# Mutating a minibinder against a flavin reductase-like protein

The target is a flavin reductase-like domain-containing protein from the Terrabacteria group.

Target sequence: MARLAASVVVISARAGMGFRGLTATSLVSISAEPPMVLVGLERVTLTRNAVVESKAFNVSVLTRSQEFVAERFAGRAPAVAASWNDVPHHLGTNGIPLIDGCVAWLECKLTQVHEAGDHDICVADVESAVKGTGEPLILWDRSFWSLR

Starting binder: HETPKERKRRIRIKQDFAQAQKIAEKILDELVKNNPRKAKKSAGQKQALYQKIFLVLQNLLIGHMEEEEAAAQ

Modelled complex:
Amino acid sequence: MARLAASVVVISARAGMGFRGLTATSLVSISAEPPMVLVGLERVTLTRNAVVESKAFNVSVLTRSQEFVAERFAGRAPAVAASWNDVPHHLGTNGIPLIDGCVAWLECKLTQVHEAGDHDICVADVESAVKGTGEPLILWDRSFWSLR
Amino acid sequence: HETPKERKRRIRIKQDFAQAQKIAEKILDELVKNNPRKAKKSAGQKQALYQKIFLVLQNLLIGHMEEEEAAAQ
């Protein structure tokens, strides 16, 4: 069983004139110098398509109080774009949404994509990393929790 | 001794291990090719980076298998 704690993030990307977002717990850092991350994205999701097509994505590291945001982007209907209308956000320097009030924000440039079953493994350079405030939202034993 | 379910899980783990190796090698090759700082690393430094990438991939593949098992039952 998955008893490990994992930070809950939203992966965001531009798709034409709109945006996509997907909640993930698979984001990990693979290098500090240069800063690089890896994330697994299901191949059937609109967000994975947007990431691969635009070659960029952003990461919003959610706080404990943002469980409803995590639910909004959970990807339960992978062919249906989640709405951003009720989610306070701003655009990063790369023009991709960052969710307001988060623990941290990353702006990423996609460098590699590898197919692994029904997921793509997306490797990216971190072009910007900004710390916010608050306690991180953690997925633990399939429940949201704070590491406090 | 081993049940059919346990055998299927063992085979899946071996397949995931081999897949993680292959993907980690591809990721390292691309990093070296496209990143001057990574290209200058020694053989030992490249091996250490490979091992880190491999472990991350193995954990992702194991986690996905566990999610599939949970969704099924």

All structures and binding effects here are predictions from computer-generated interfaces, not measurements.

## 1. I27S

Binder I27, in helix 1, rests against target Q112, H114 and V123. As long as I27S is included, the binder is predicted to fall far short of the starting design, which remains the incumbent. The mutant cannot be placed reliably on the target. Serine is probably too small and polar to replace the hydrophobic bulk of isoleucine.

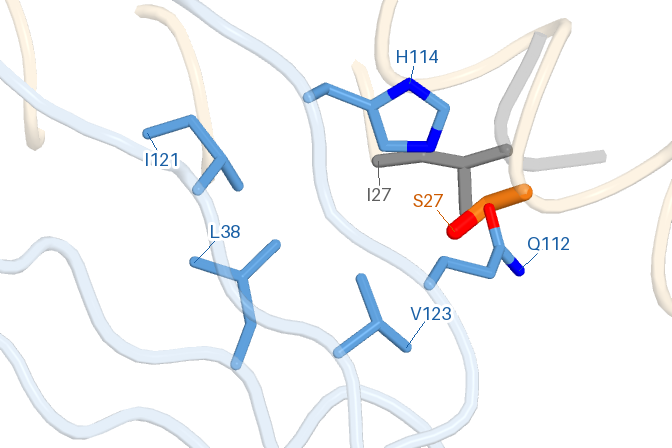
I27S laid onto the earlier pose, with the old side chain gray, the new one orange, and target L38, Q112, H114, I121 and V123 blue. The close-ups each come from a single predicted structure, whose polar contacts are dashed; the text counts only contacts that most of the models share.

## 2. Q19K

Binder Q19, in helix 1, lies against target A116. In the computational screen, Q19K is predicted to leave binding about the same, so it is not kept. The lysine only grazes target G117 and finds no acidic partner, which may be why its charge adds nothing.

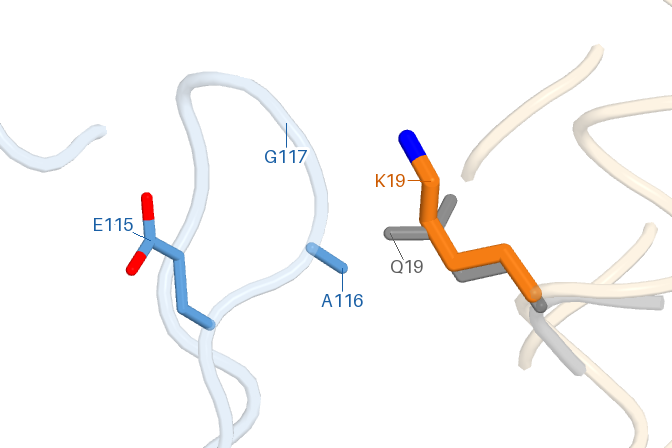
Q19K beside target E115, A116 and G117.

## 3. A70E

Binder A70, late in helix 3, has no stable target contact. In the A70E mutant, the predicted interaction is preserved, and the incumbent stays. The glutamate forms a salt bridge with target R142, but the binder shifts and loses packing on target A116 and S26. The gains and losses may cancel.

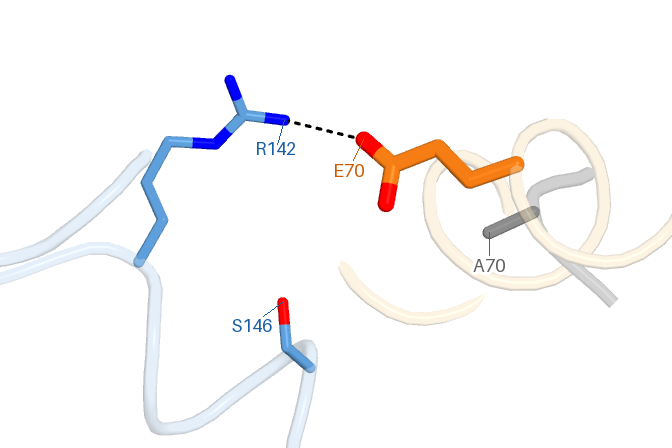
A70E near target R142 and S146, with the old binder laid onto the new pose.

## 4. E66W

Binder E66, also in helix 3, makes no lasting contact. With E66W included, the binder is expected to track the incumbent closely, and the mutation is dropped. The tryptophan lies against target F144 and W145, so added aromatic contact does not guarantee a better design.

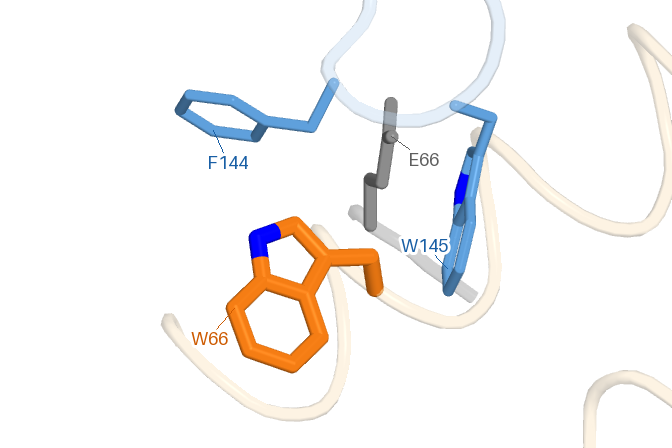
E66W near target F144 and W145, with the old binder laid onto the new pose.

## 5. E66N

The same unengaged glutamate now becomes a neutral asparagine. The screen predicts essentially unchanged binding for E66N, so E66 stays. The asparagine has no steady partner either. Since acidic, aromatic and amide side chains fare alike, this position probably contributes little.

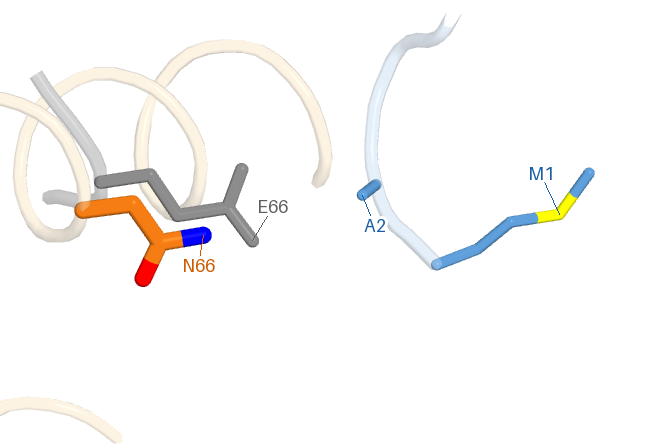
E66N with target M1 and A2.

## 6. I23L

Binder I23, in helix 1, touches target H114 and A116. In the I23L mutant, the modelled interaction holds steady, and the incumbent stands. Leucine keeps only the A116 contact, while a shifted pose trades other contacts. Its similar size and hydrophobicity likely make it an adequate substitute.

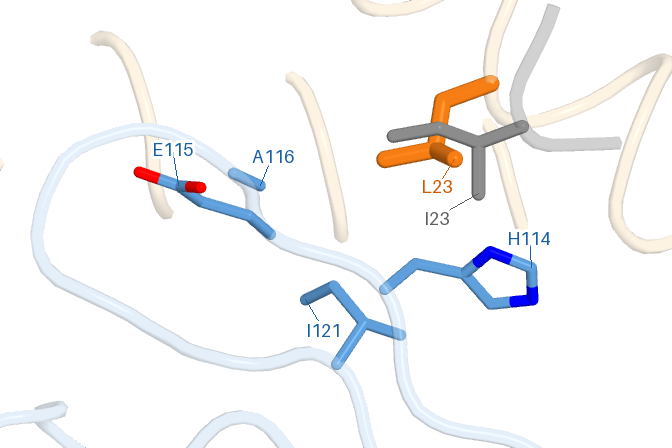
I23L beside target H114, E115, A116 and I121.

## 7. L49K

Binder L49, in helix 3, just brushes target I30. As long as it carries L49K, the binder is predicted to underperform the incumbent by a wide margin, so the mutation is discarded. No dependable bound arrangement emerges. A plausible cause is the cost of putting a charge beside hydrophobic target I30, even where the original contact is light.

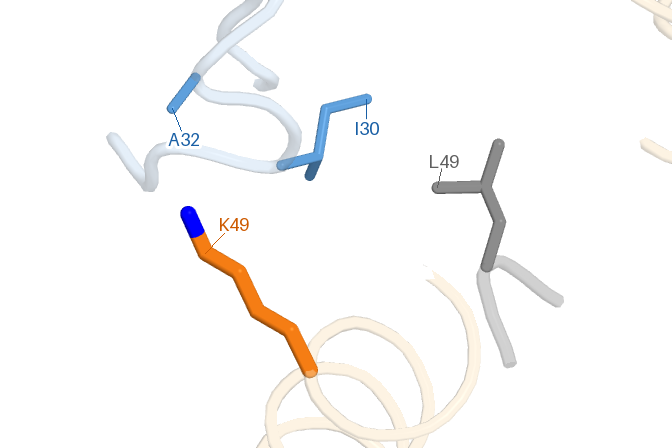
L49K laid onto the earlier pose, near target I30 and A32.

## 8. E67R

Binder E67, in helix 3, has no consistent partner on the target. In the screen, E67R is predicted to strengthen binding, and this mutant becomes the incumbent. The arginine forms a salt bridge with target D118. The pose shifts, bringing binder L49 against target I30 and binder K52 against target V28, while some other packing is lost. Target D118 lies near acidic binder E68 in the starting design, so reversing a neighboring charge probably improves the electrostatic match.

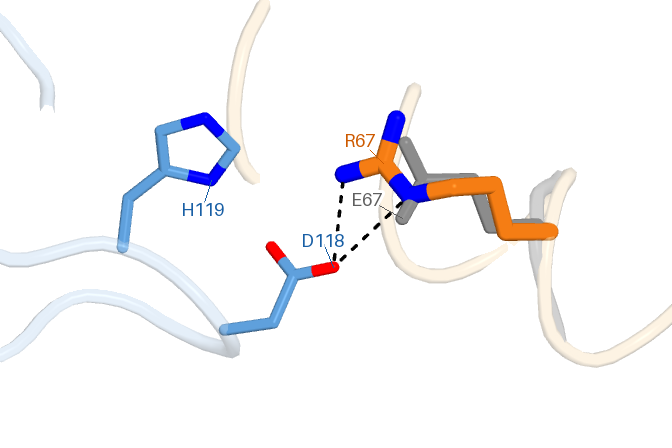
E67R near target D118 and H119, with the old binder laid onto the new pose.

## 9. I27H

Binder I27 now packs against target H114 and V123, and its backbone hydrogen-bonds to target Q112. In the I27H mutant, the predicted interaction is greatly weakened, so isoleucine stays. As with serine, the model finds no convincing pose. Both a small and a large polar replacement fare badly, suggesting that the site needs hydrophobic character and a matching shape.

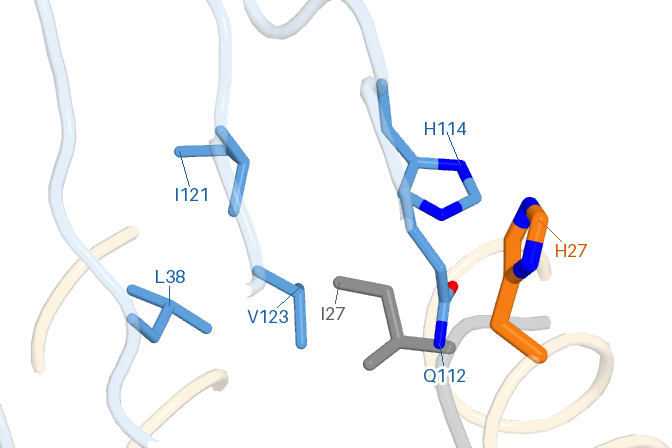
I27H laid onto the earlier pose, near target L38, Q112, H114, I121 and V123.

## 10. L49M

In the incumbent, binder L49 sits against target I30. With L49M included, the binder is predicted to outbind the incumbent, and the mutation is carried forward. Methionine only skims target I30 and S31. Elsewhere, binder K38 trades its hydrogen bond to target S31 for a salt bridge with target D125, binder K41 hydrogen-bonds to the backbone of target E33, and binder I53 meets target I30. Methionine is flexible and, unlike lysine, uncharged, so it may help by letting its neighbors settle.

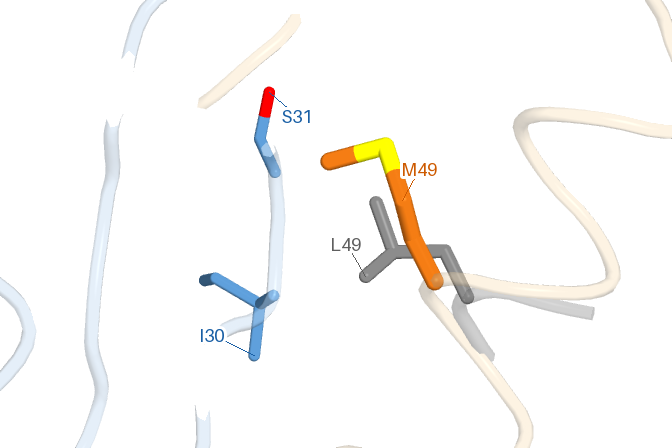
L49M beside target I30 and S31.

## 11. K38Y and L57A

Binder K38, in helix 2, touches target P34 and M36 and pairs with target D125, while binder L57, in helix 3, contacts target I121. In the screen, K38Y and L57A together are predicted to strengthen binding, and both enter the incumbent.

Tyrosine gives up the salt bridge but lies against target S31, P34 and M36, hydrogen-bonding to S31 and the P34 backbone. Alanine hardly reaches target I121, while binder L60 now contacts target A116 and I121. Either the ring's fit or the repacking of helix 3 could explain the gain, since neither mutation is tested alone.

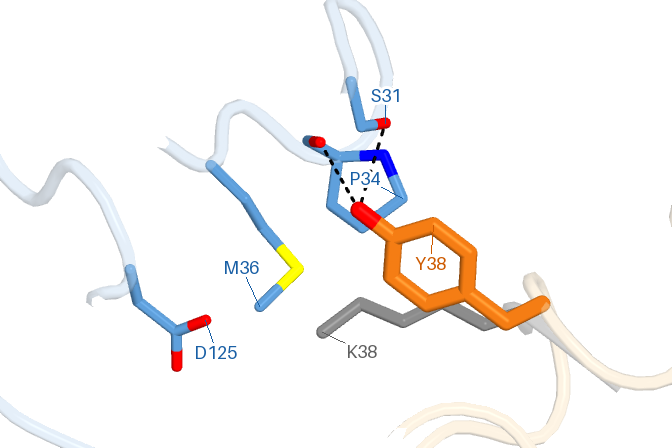
K38Y with target S31, P34, M36 and D125.

## 12. A57T

Binder A57 makes only glancing contact with target I121. In the A57T mutant, the computed interaction is preserved, and alanine stays. Threonine restores packing against I121, but the contacts of binder K52 with target V28 and binder L60 with target A116 disappear, perhaps offsetting it.

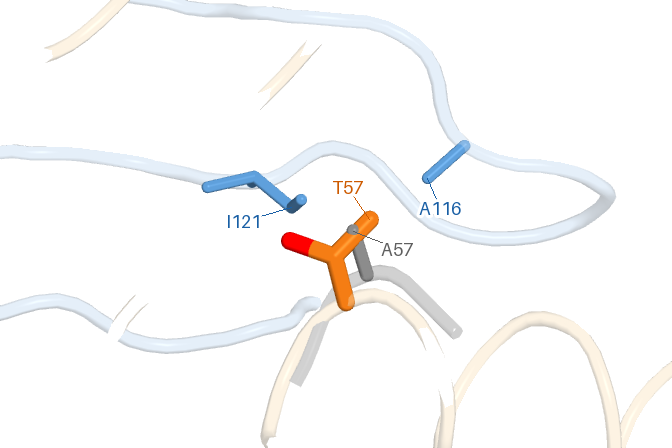
A57T beside target A116 and I121.

## 13. K26R

Binder K26, in helix 1, leans on target H114. A binder carrying K26R is expected to track the incumbent closely, so lysine remains. Arginine touches target Q112 and H114 only lightly. Binder M49 gains packing while binder Y38 loses some, apparently with little net effect.

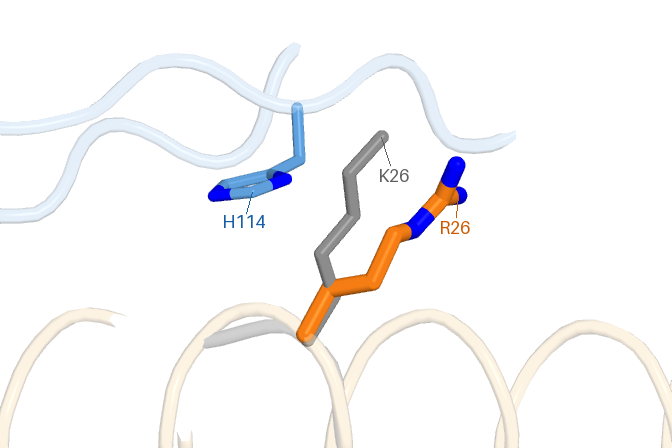
K26R beside target H114.

## 14. R37I

Binder R37, in helix 2, forms a salt bridge with target E33 and rests on target P34. The screen predicts about the same binding with R37I, which is not adopted. Isoleucine keeps the proline contact without the salt bridge, suggesting that this charge pair is dispensable.

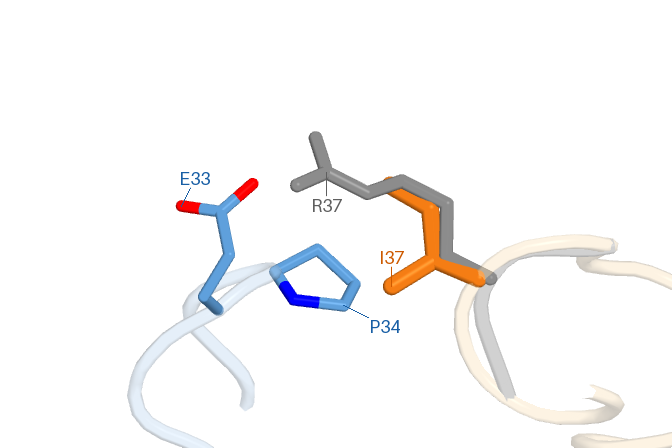
R37I beside target E33 and P34.

## 15. I53V

Binder I53, in helix 3, contacts target L38. In the I53V mutant, the predicted interaction is maintained, and the incumbent stays. Valine is one carbon smaller but still reaches L38, which seems sufficient, although binder Y38 loses some contacts with target S31 and P34.

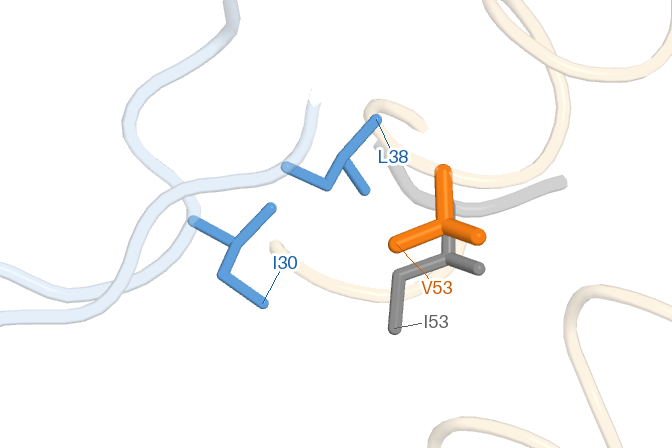
I53V near target I30 and L38.

## 16. H64R

Binder H64, in helix 3, nestles against target G117 and D118 and hydrogen-bonds to the D118 backbone. As long as H64R is included, the binder is predicted to underperform the incumbent, so histidine stays. Arginine keeps the packing, loses the hydrogen bond and makes no salt bridge. The compact ring probably fits this loop better, and binder R67 already supplies a positive partner for the aspartate.

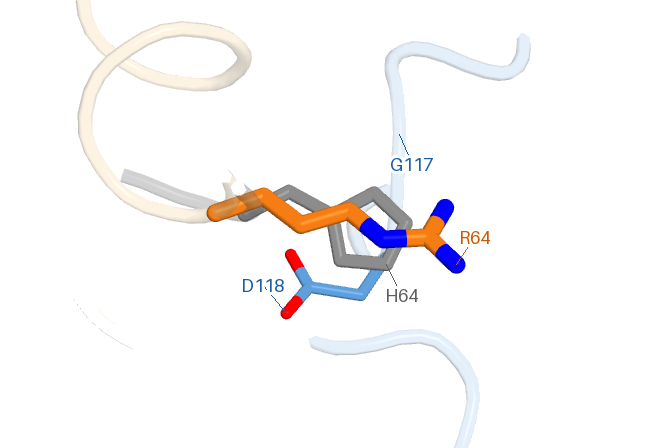
H64R beside target G117 and D118.

## 17. R37K

Binder R37, still paired with target E33 and touching target P34, now becomes lysine. In the screen, R37K is predicted to leave binding essentially unchanged, and it is not kept. Lysine retains both contacts. Together with R37I, this points to a tolerant position.

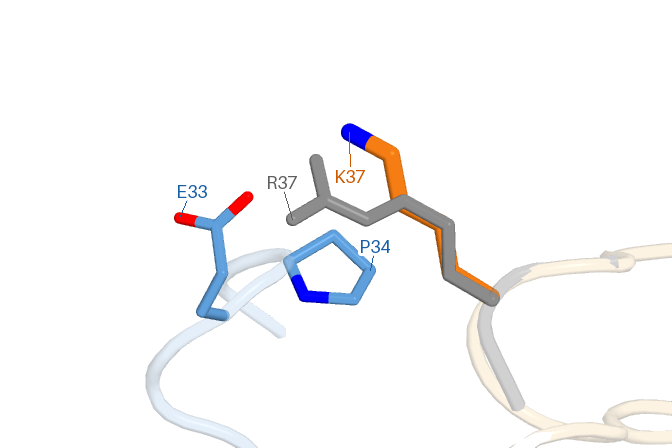
R37K beside target E33 and P34.

## 18. Y38V

Binder Y38 covers target S31, P34 and M36, with hydrogen bonds to S31 and the P34 backbone. In the Y38V mutant, the predicted interaction is strengthened, making it the incumbent. Valine loses those hydrogen bonds but still packs against target P34 and M36, and binder N35 now reaches target M36 too. Compact nonpolar packing seems to matter more here than the polar contacts of tyrosine or lysine, which must compete with water.

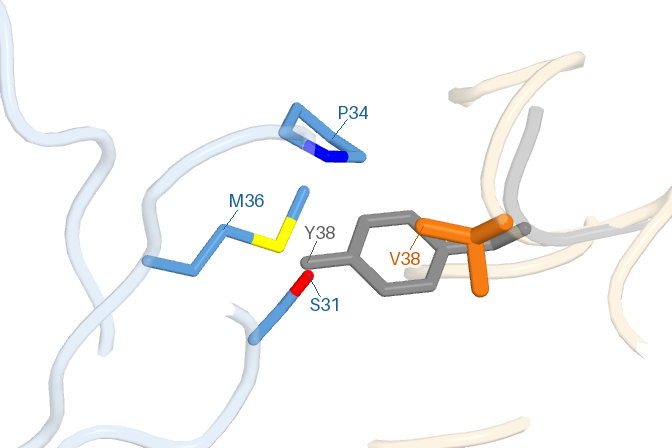
Y38V with target S31, P34 and M36.

## 19. I53V

Binder I53 still touches target L38, and is shortened again with binder V38 now in place. With I53V included, the binder is expected to track the incumbent closely, so isoleucine remains. Valine again holds the L38 contact, suggesting that either branched side chain serves.

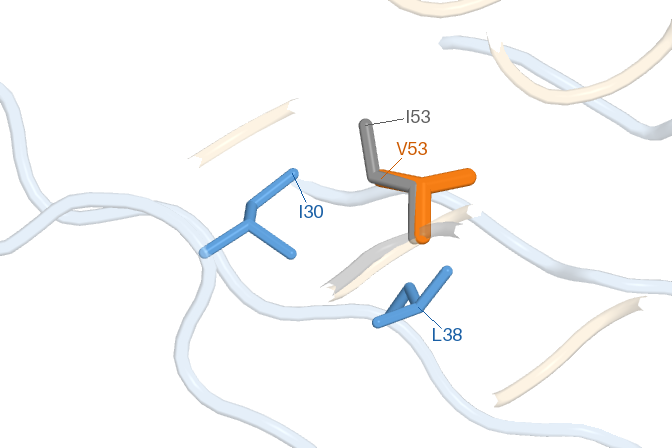
I53V with target I30 and L38.

## What this target wants from a binder

The best design is the mutant from step 18, which carries K38V, L49M, L57A and E67R relative to the start and is predicted to bind far better.

Final binder: HETPKERKRRIRIKQDFAQAQKIAEKILDELVKNNPRVAKKSAGQKQAMYQKIFLVAQNLLIGHMEREEAAAQ

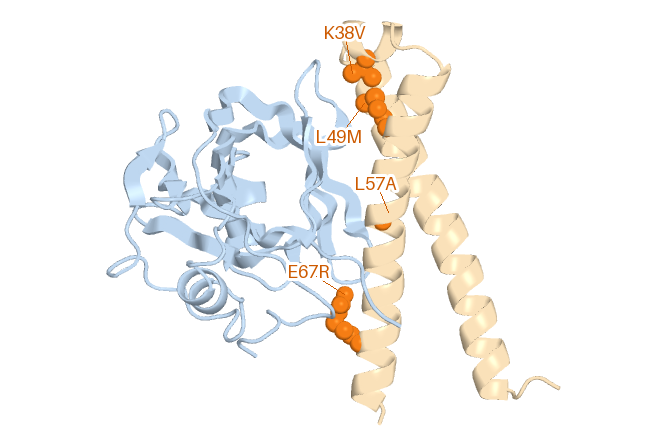
The final complex, with the target pale blue, the binder pale orange and side chains that differ from the start as orange spheres.

The predictions favor a largely hydrophobic face against the target's strands. Binder position 27 is best as isoleucine, against target H114 and V123. Position 49, near target I30, favors methionine over leucine, and position 38 favors a compact valine against target P34 and M36. Binder I53, V56 and L60 extend this face across target V28, L38 and I121, and position 57 can be small.

At the target loop around D118, the predictions favor histidine at binder position 64 and a salt-bridging arginine at 67. Binder positions 19, 23, 26, 37, 53, 66 and 70 tolerate the replacements tried, and new contacts from 66 or 70 bring no predicted gain. The changes to avoid, by these predictions, are polar residues at 27, lysine at 49 and arginine at 64.